Client: The target is the CS domain-containing protein from Cladocopium goreaui, possibly a single domain of it. Residues are numbered sequentially along each chain.

Target sequence: MRTEVFVPITDDVQAKDVTVDIRRSHLSVRVKDQLPLEGQLWKDIRADESGWLIDKEANQRCIIVTLIKRDAGRL

Starting antibody Fv, VH and VL: VH: QVQLQQSGAELMKPGASVKISCKATGYNFRSFYMEWVKQRPGHGLEWIGEIIPRSGSTNYNEKFKGKATFTADTSSNTAYMQLSSLTSEDSAVYYCARNYQGGVGGMDYWGQGTSVTVSS VL: DIKMTQSPSSMYASLGERVTITCKASQDVYNFVSWFQQKPGKSPKTLIYRSKNLADGVPSRFSGSGSGQDYSLTISSLEYEDMGIYYCLQSINKPYTFGSGTKLEIK

Predicted complex (target, then binder):
Amino acid sequence: MRTEVFVPITDDVQAKDVTVDIRRSHLSVRVKDQLPLEGQLWKDIRADESGWLIDKEANQRCIIVTLIKRDAGRL
Amino acid sequence: QVQLQQSGAELMKPGASVKISCKATGYNFRSFYMEWVKQRPGHGLEWIGEIIPRSGSTNYNEKFKGKATFTADTSSNTAYMQLSSLTSEDSAVYYCARNYQGGVGGMDYWGQGTSVTVSS
Amino acid sequence: DIKMTQSPSSMYASLGERVTITCKASQDVYNFVSWFQQKPGKSPKTLIYRSKNLADGVPSRFSGSGSGQDYSLTISSLEYEDMGIYYCLQSINKPYTFGSGTKLEIK
Repeated sequence: MRTEVFVPITDDVQAKDVTVDIRRSHLSVRVKDQLPLEGQLWKDIRADESGWLIDKEANQRCIIVTLIKRDAGRL
Repeated sequence: QVQLQQSGAELMKPGASVKISCKATGYNFRSFYMEWVKQRPGHGLEWIGEIIPRSGSTNYNEKFKGKATFTADTSSNTAYMQLSSLTSEDSAVYYCARNYQGGVGGMDYWGQGTSVTVSS
Repeated sequence: DIKMTQSPSSMYASLGERVTITCKASQDVYNFVSWFQQKPGKSPKTLIYRSKNLADGVPSRFSGSGSGQDYSLTISSLEYEDMGIYYCLQSINKPYTFGSGTKLEIK
């Protein structure tokens, strides 16, 4: 199961200005010197299958972070 | 395990077109850029361009505009590159590669390569 | 376009030697430099990303360093399996550009 997180950005923001730290239970998104998103995830994720990109969503440039949830069932 | 499996070698006549596939497994295909790279003996490695599979958005190296066309099929997790109007200069090994950091990261996983040979 | 000037173009080295390969960018690339190894008949394998970070499964004898325009790949103690062609890549600006390669041969 996947979750997408959208962080709106202005047109002058390029991928080189962005740092996304995806960890098992933590996510941060830094844009230049600002940290518009940071927090503990309440479900563990598979960091090696998770990723990010910059694209348009509803005609708005966004950082789009895709988080792949870890199966917390029997294992 | 992340794996990129490319289509097999192609022997082509000048002026023809060829379409190379790159099937992705082991990760969320939509979430990463797919890069395309050309390798000719004596010419090293050249970046052809990239595609964002979720939207189909592309960026091409100016040298390859009009030569290469990228598409992606998210239902089959497969990226494609079409090369048109083939010449001997298009004889090369072509790679797909995943870009892990929003388009500016390095390429972390590579396909096995597809050899294209254009006979004269 | 950013030019990546890689040197040397080829070299011979002995087992156990410390080997350094350099890339100089035509402008600042802010550590967005990767290093690849390619063995004959094989696809490239990523060794280093973001100038200094070792990719998964790569031996610790490989390391990367640099900043600004000047970057290097070091093999602390050369092993036979390290023979091949090494490439750098800048990925700060499009088009992404590779160095011309360094052929590393074992004496």

Consultant: All the structures here are computer models, and every verdict on binding is read from those models and the confidence in their interfaces, not from a laboratory measurement.

Client: Start with Ile52 to Tyr in VH. Assuming that variant were built, would it beat the starting design at binding the target?

Consultant: Ile52 sits in CDR-H2, where its side chain rests against the target's Leu53 and Asp55. Probably not; the variant is predicted to fall short, so the starting design stands. The model gives no dependable position for Tyr52, so its contacts can't be read. One possible reason is size: Tyr is much bulkier than Ile, and the space beside Leu53 may not admit it.

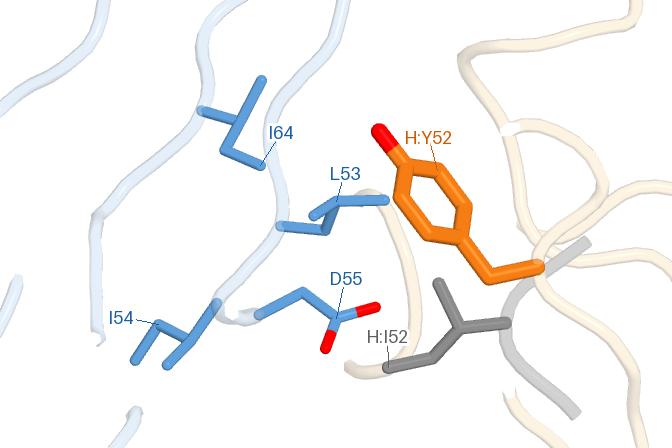
VH Ile52 to Tyr beside the target's Leu53, Ile54, Asp55 and Ile64, with the old side chain gray, the new one orange and the target's residues blue. Throughout, dashed lines are the polar contacts of just the one model drawn; only those that persist from model to model count as bonds in the text.

Client: In what direction, if any, would Ser55 to Tyr in VH move binding?

Consultant: Ser55, also in CDR-H2, hydrogen-bonds to the target's Asp55. The predicted direction is downward, and the starting design is still the one to build on. Tyr55 isn't placed reliably either. Tyr also has a hydroxyl, but on a far larger side chain, which probably can't take over the small Ser's place next to Asp55.

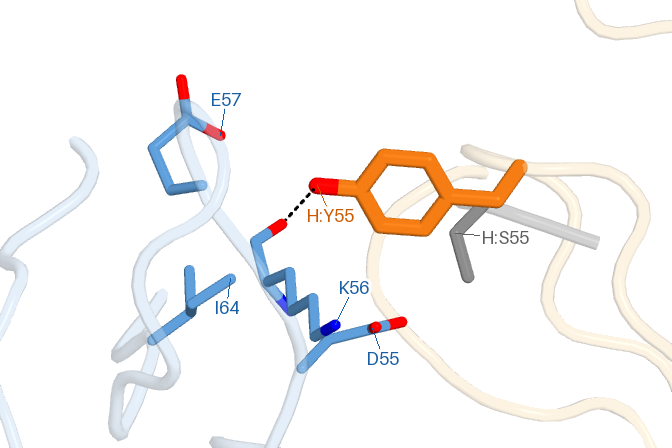
VH Ser55 to Tyr, shown with the target's Asp55, Lys56, Glu57 and Ile64.

Client: For my report I need a short answer: what is the expected effect of Asn28 to Phe in VH?

Consultant: Asn28 is in CDR-H1 and lies against the target's Arg2 and Ile68. The substitution is expected to enhance binding, and this variant becomes the best design so far. Phe28 still covers Arg2 and now reaches Thr66, while VH Arg54 settles against the target's Asp55 as well. A likely reason is that a broad aromatic ring offers more surface than the smaller, polar Asn.

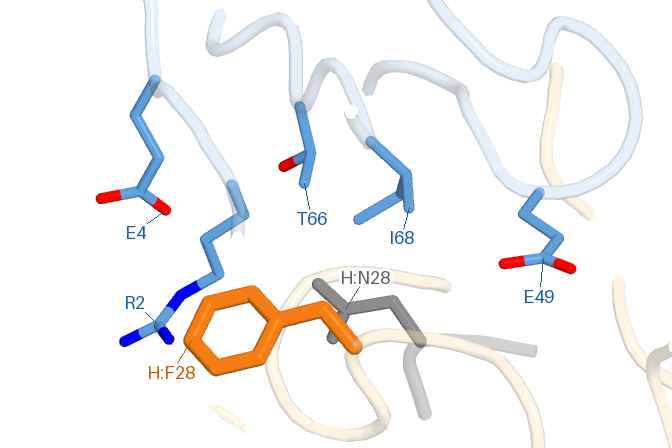
VH Asn28 to Phe, shown with the target's Arg2, Glu4, Glu49, Thr66 and Ile68.

Client: Next, two VH substitutions together: Arg54 to Tyr and Gly102 to Asn. Is binding tightened or loosened?

Consultant: Arg54, in CDR-H2, does a great deal. It lies against the target's Leu53, Asp55 and Ile64, forms salt bridges with Asp55 and Glu57, and hydrogen-bonds to the backbone of Lys56. Gly102, in CDR-H3, makes a backbone-to-backbone hydrogen bond with Trp52. Loosened, and by a wide margin, in the prediction; the pair is dropped. Neither new residue has a trustworthy position. Tyr54 has no positive charge to offer the two acids, which may be part of the loss, but the variant can't divide the blame.

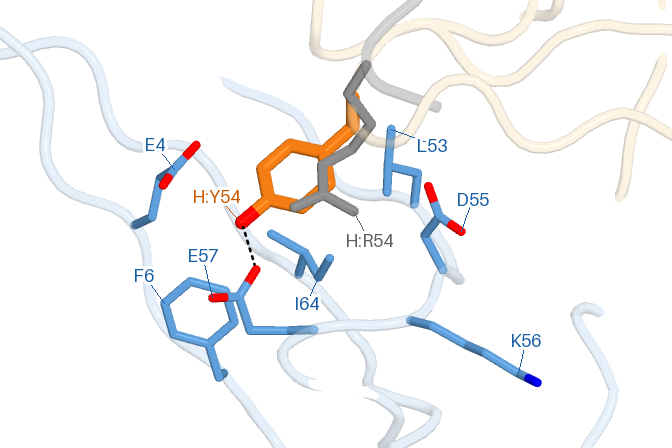
VH Arg54 to Tyr, shown with the target's Glu4, Phe6, Leu53, Asp55, Lys56, Glu57 and Ile64.

Client: Then keep the charge: Arg54 to Lys, with Gln101 to Asn, both in VH. True or false: this strengthens binding?

Consultant: Arg54 has the same contacts as before, and Gln101, in CDR-H3, only grazes the target's Trp52. False; binding is predicted to get weaker, and the Phe28 design remains the best so far. The model is again unsure where either new side chain goes. Lys is positive too, but it has fewer hydrogen-bonding groups than Arg, so it may not replace all of Arg54's links. Gln101 to Asn came along, so that stays tentative.

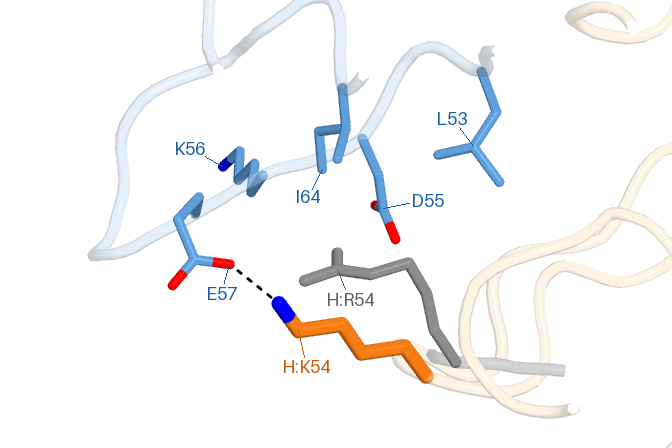
VH Arg54 to Lys, shown with the target's Leu53, Asp55, Lys56, Glu57 and Ile64.

Client: I'm deciding whether to order Tyr33 to Ala in VH. Does it bind better or worse than the best design so far?

Consultant: Tyr33 is in CDR-H1, with its ring against the target's Leu53. Worse; binding is predicted to drop, so the substitution isn't kept. Ala33 has only a slight touch on Leu53, and VH Arg54 trades its salt bridge with Asp55 for one with the target's Glu4. The simplest inference is that Ala is too small to cover Leu53 as the ring does.

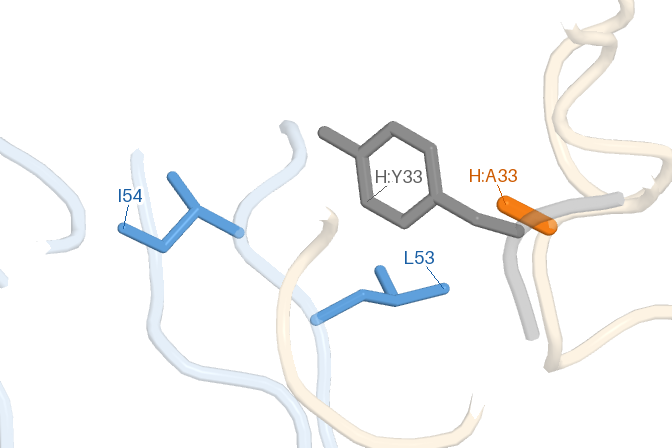
VH Tyr33 to Ala, shown with the target's Leu53 and Ile54.

Client: What about Tyr33 to Asp together with Ser55 to Asn, both in VH? Would that variant beat the best design so far?

Consultant: Tyr33 covers Leu53, and Ser55 hydrogen-bonds to the target's Asp55. Probably not; it's predicted to fall short and is set aside. Neither Asp33 nor Asn55 holds a lasting contact. VH Arg54 also loses Glu57, Ile64 and the Lys56 backbone, despite new contacts from VH Tyr27 to Glu49, Tyr100 to Trp52 and Gln101 to the backbone of Ile54. A small, charged Asp is a poor substitute for an aromatic ring against Leu53, though the share due to Asn55 is unknown.

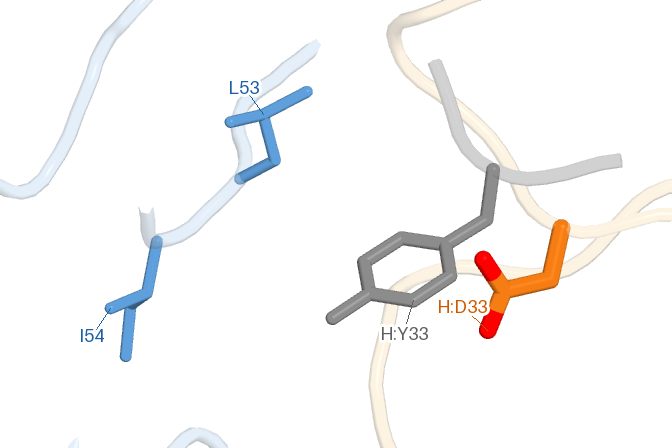
VH Tyr33 to Asp, shown with the target's Leu53 and Ile54.

Client: In what direction would Tyr100 to Lys in VH move binding?

Consultant: Tyr100, in CDR-H3, lies against the target's Gly51, and its backbone hydrogen-bonds with the backbone of Trp52. Upward, and strongly so, in the prediction; the Lys100 variant is now the best design so far. The backbone bond remains, the contact with Gly51 goes, and VH Tyr33 gains a hydrogen bond to the backbone of Ile54, while Phe28 lets go of Thr66. These contacts don't account for so large a gain. Lys may benefit from the negative charges of Asp48 and Glu49 nearby in the target, but no salt bridge to them appears.

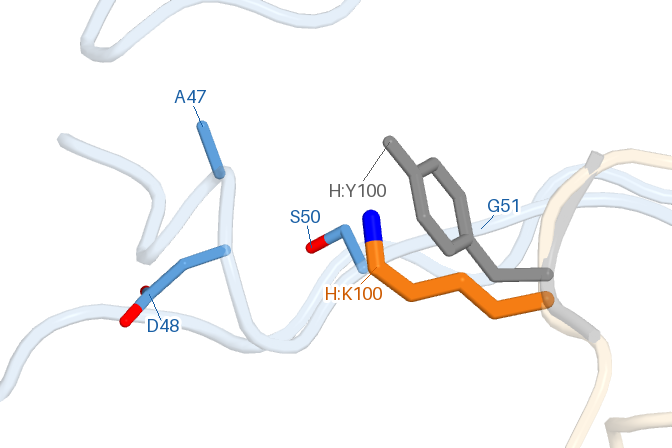
VH Tyr100 to Lys, shown with the target's Ala47, Asp48, Ser50 and Gly51.

Client: And the expected effect of Ser31 to Thr plus Val104 to Thr, both in VH?

Consultant: Ser31, in CDR-H1, lies against the target's Thr66. Val104, in CDR-H3, lies against Ala15, Lys16 and Trp52. The pair is expected to diminish binding severely, and the Lys100 design is retained. Thr31 hydrogen-bonds to Thr66, but Thr104 keeps no steady contact, and VH Arg54 comes away from Leu53. The more polar Thr may suit the surface by Ala15 and Trp52 less well than Val, although the two substitutions weren't separated.

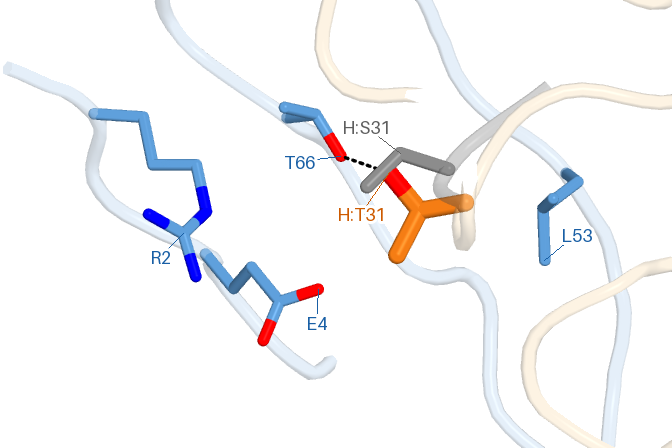
VH Ser31 to Thr, shown with the target's Arg2, Glu4, Leu53 and Thr66.

Client: With Gln101 to Pro in VH, is binding tightened or loosened?

Consultant: Gln101 makes only a marginal contact with Trp52. Loosened, and heavily, by the prediction, so Gln101 stays. Pro101 touches Trp52 just as lightly, yet the neighboring Lys100 loses its backbone bond to Trp52. VH Phe32 also loses Thr66, and Arg54 loses Leu53 while bridging to Glu4. Proline restricts the backbone, so it probably disturbs the loop more than it changes any contact of its own.

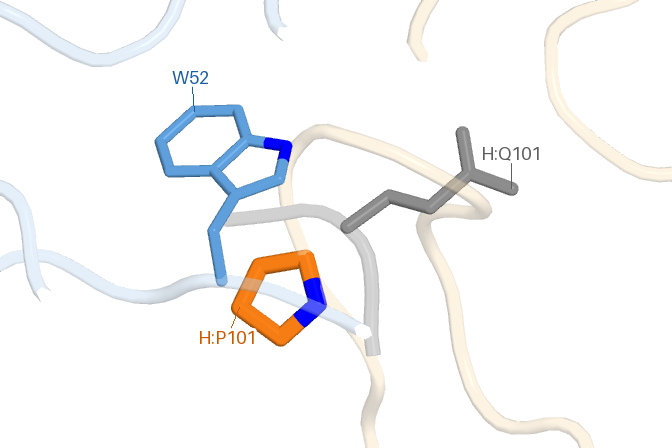
VH Gln101 to Pro, shown with the target's Trp52.

Client: True or false: Gly102 to Tyr in VH, with Phe32 to Tyr in VL, strengthens binding?

Consultant: VH Gly102 has its backbone bond with Trp52, and VL Phe32, in CDR-L1, brushes the target's Lys16. False; binding is predicted to become much weaker, and neither substitution is adopted. VH Tyr102 lies against Trp52 and Leu53, and VL Tyr32 hydrogen-bonds to the backbone of Ala15. In exchange, the Gly102 backbone bond is gone, VH Val104 loses Ala15 and Trp52, and VH Phe32 loses Thr66. A large side chain where glycine had none may push the loop out of place, but the VL change can't be cleared.

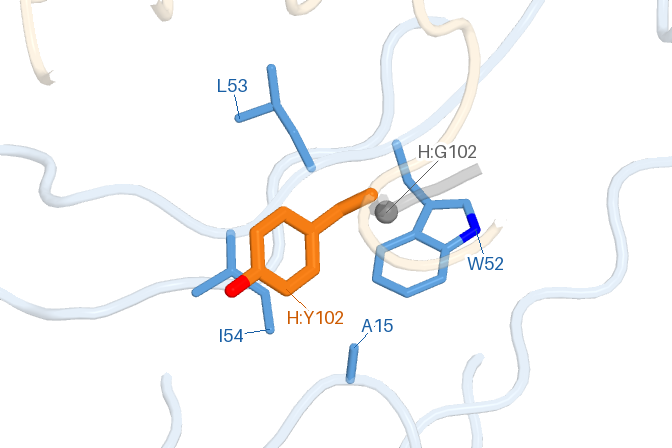
VH Gly102 to Tyr, shown with the target's Ala15, Trp52, Leu53 and Ile54.

Client: I'm also considering Arg54 to Tyr in VH again, now on the Lys100 design, with Ile92 to Val in VL. Better or worse?

Consultant: Arg54 lies against Leu53 and Ile64, bridges to Asp55 and Glu57, and hydrogen-bonds to the backbone of Lys56. VL Ile92, in CDR-L3, lies against the target's Lys16. Worse; a large drop is predicted, and the Lys100 design holds its place. Tyr54 is clearly placed this time, against Asp55 and Ile64 with a hydrogen bond to Glu57, and Val92 keeps Lys16. What's missing is the salt bridges, since Tyr is uncharged, and that is the likelier source of the loss.

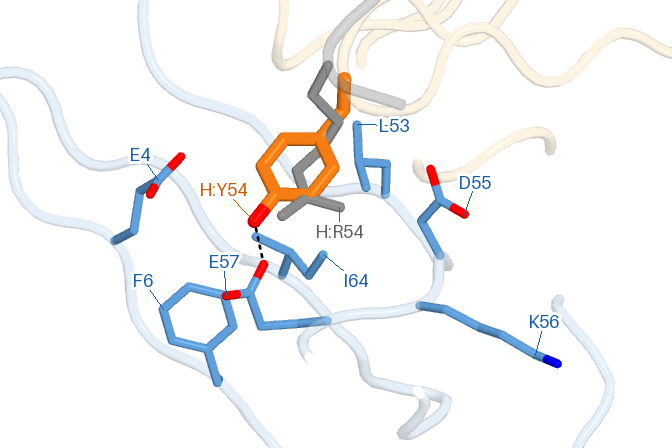
VH Arg54 to Tyr with the target's Glu4, Phe6, Leu53, Asp55, Lys56, Glu57 and Ile64, in the Lys100 background.

Client: Would Phe28 back to Asn, along with Lys100 to Ala, both in VH, beat the best design so far?

Consultant: Phe28 lies against Arg2 and Ile68, and Lys100 has its backbone bond with Trp52. Probably not; it's predicted to fall far short, so both residues are retained. Asn28 keeps Arg2 but not Ile68, Ala100 keeps the backbone bond, and VH Phe32 loses Thr66. Since that bond survives, the loss may come from the missing ring, the missing positive charge or both.

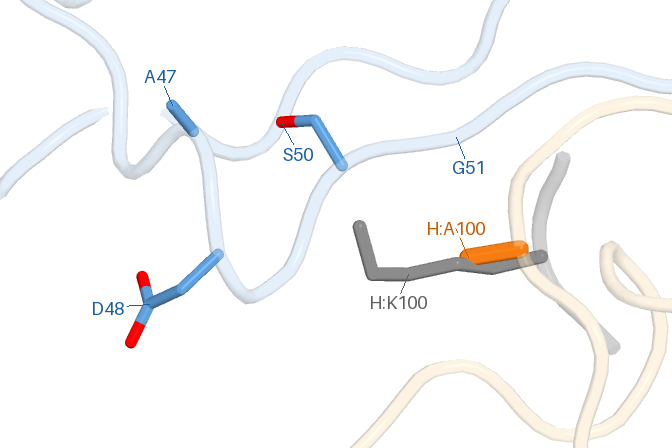
VH Lys100 to Ala, shown with the target's Ala47, Asp48, Ser50 and Gly51.

Client: Ile52 to Leu in VH is a gentler change. In what direction does it move binding?

Consultant: Ile52 lies against Leu53 and Asp55. Downward, and a long way, in the prediction; Ile52 stays. Leu52 keeps Leu53 but loses Asp55, and VH Tyr33 loses both its contact with Leu53 and its bond to the Ile54 backbone. New links to Glu4 from VH Ser31 and Arg54 don't make up for it. Leu and Ile are equally greasy and similar in size, so the shape of the side chain probably matters here.

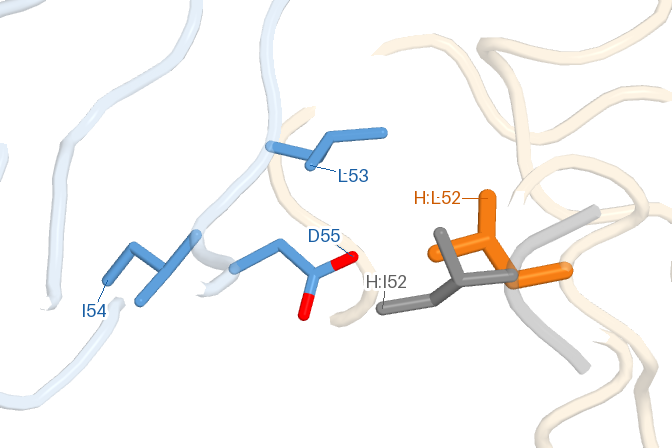
VH Ile52 to Leu, shown with the target's Leu53, Ile54 and Asp55.

Client: What is the expected effect of Phe28 to Asp with Ser57 to Tyr, both in VH?

Consultant: Phe28 covers Arg2 and Ile68, while Ser57, in CDR-H2, has a faint contact with Asp55. Expected to diminish binding greatly; the pair is rejected. Asp28 does form a salt bridge with Arg2 and reaches Thr66, but Tyr57 finds no steady partner. VH Phe32, Arg54 and Lys100 lose their links to Thr66, Leu53 and the Trp52 backbone. The new charge pair apparently doesn't compensate for the lost ring, though Tyr57 may share the blame.

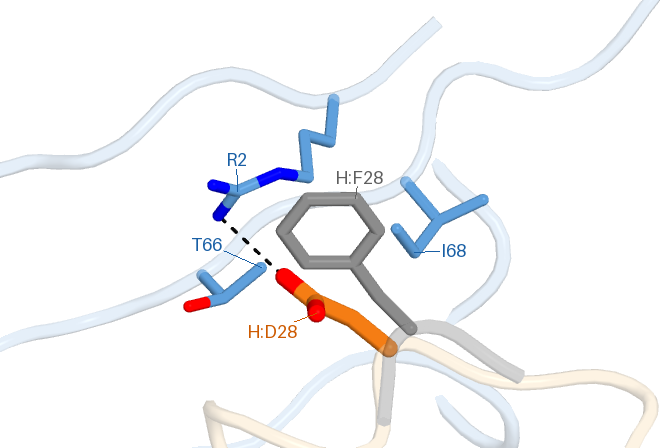
VH Phe28 to Asp, shown with the target's Arg2, Thr66 and Ile68.

Client: With Ile52 to Glu in VH, is binding tightened or loosened?

Consultant: Ile52 has the same two neighbors, Leu53 and Asp55. Loosened, and by a lot, in the prediction, so Ile52 is kept once more. Glu52 has no clear position in the model. A negative side chain would be expected to repel Asp55 and to sit poorly against greasy Leu53.

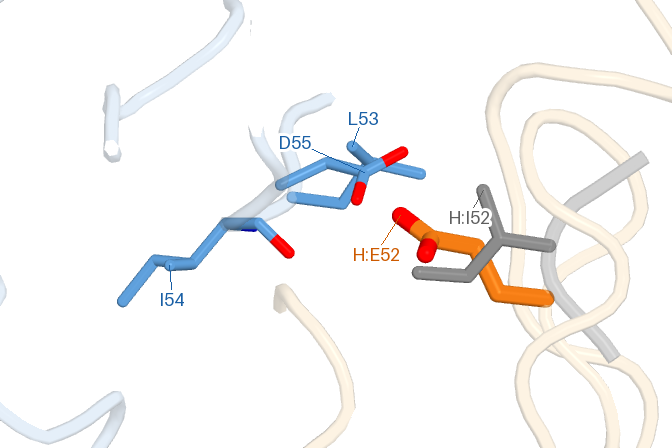
VH Ile52 to Glu, shown with the target's Leu53, Ile54 and Asp55.

Client: True or false: Gln101 to Asn in VH, with Val29 to Ile in VL, strengthens binding?

Consultant: Gln101 only skims Trp52, and VL Val29, in CDR-L1, has no steady contact with the target. True; binding is predicted to improve, and this variant replaces the Lys100 design as the best so far. Asn101 lightly touches Ser50, Gly51 and Trp52, Ile29 still contacts nothing, and the side chain of VH Lys100 now hydrogen-bonds to the backbone of Ser50. The shorter Asn may let the loop sit closer, but the two substitutions weren't tested apart.

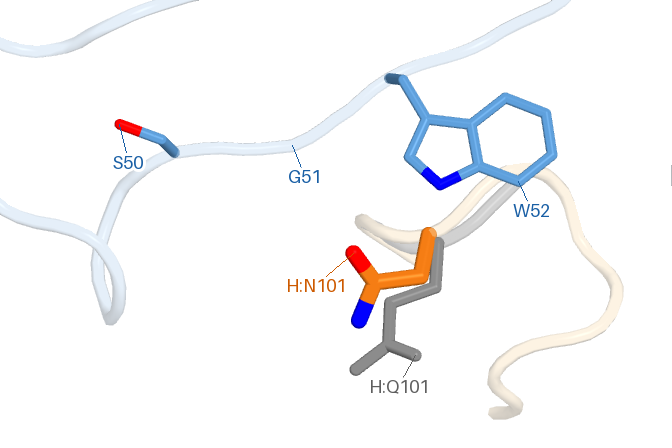
VH Gln101 to Asn, shown with the target's Ser50, Gly51 and Trp52.

Client: So which design is the overall best?

Consultant: That last variant. It carries Asn28 to Phe, Tyr100 to Lys and Gln101 to Asn in VH, and Val29 to Ile in VL, and it is predicted to bind far better than the starting design.

Final design, VH and VL: VH: QVQLQQSGAELMKPGASVKISCKATGYFFRSFYMEWVKQRPGHGLEWIGEIIPRSGSTNYNEKFKGKATFTADTSSNTAYMQLSSLTSEDSAVYYCARNKNGGVGGMDYWGQGTSVTVSS VL: DIKMTQSPSSMYASLGERVTITCKASQDIYNFVSWFQQKPGKSPKTLIYRSKNLADGVPSRFSGSGSGQDYSLTISSLEYEDMGIYYCLQSINKPYTFGSGTKLEIK

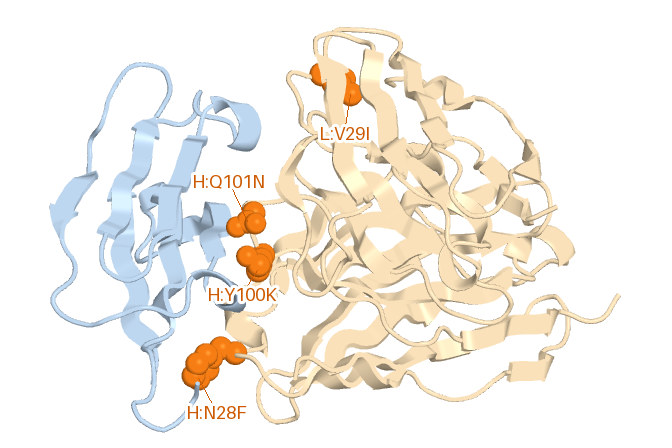
The whole final complex, with the target pale blue, the binder pale orange and the side chains that differ from the start as orange spheres.

Client: What does this target want from a binder?

Consultant: The predictions favor a VH-led interface along the target's strand from Gly51 to Glu57. At VH 54 they favor Arg, whose charge meets Asp55 and Glu57; Tyr and Lys both fare worse, always alongside a second substitution. At VH 52 they favor Ile over Tyr, Leu or Glu, and at VH 33 an aromatic Tyr against Leu53 rather than Ala or, in a pair, Asp. VH 55 suits a small Ser near Asp55: Tyr loses out alone, and Asn does so in a pair.

At VH 28, Phe is favored over Asn beside Arg2 and Ile68, and Asp does poorly in a pair. At VH 100, Lys is strongly favored over Tyr, for reasons the contacts leave partly open. The CDR-H3 loop should keep its backbone bonds to Trp52, so avoid Pro at 101 and be wary of side chains at Gly102. Asn101 appears in one weaker pair and one stronger one, so its own value is unsettled. Keeping Val104 against Ala15 and Trp52 also looks prudent, though its replacement was tried only in a pair. VL plays a smaller part, mostly around Lys16, and no VL substitution was judged alone.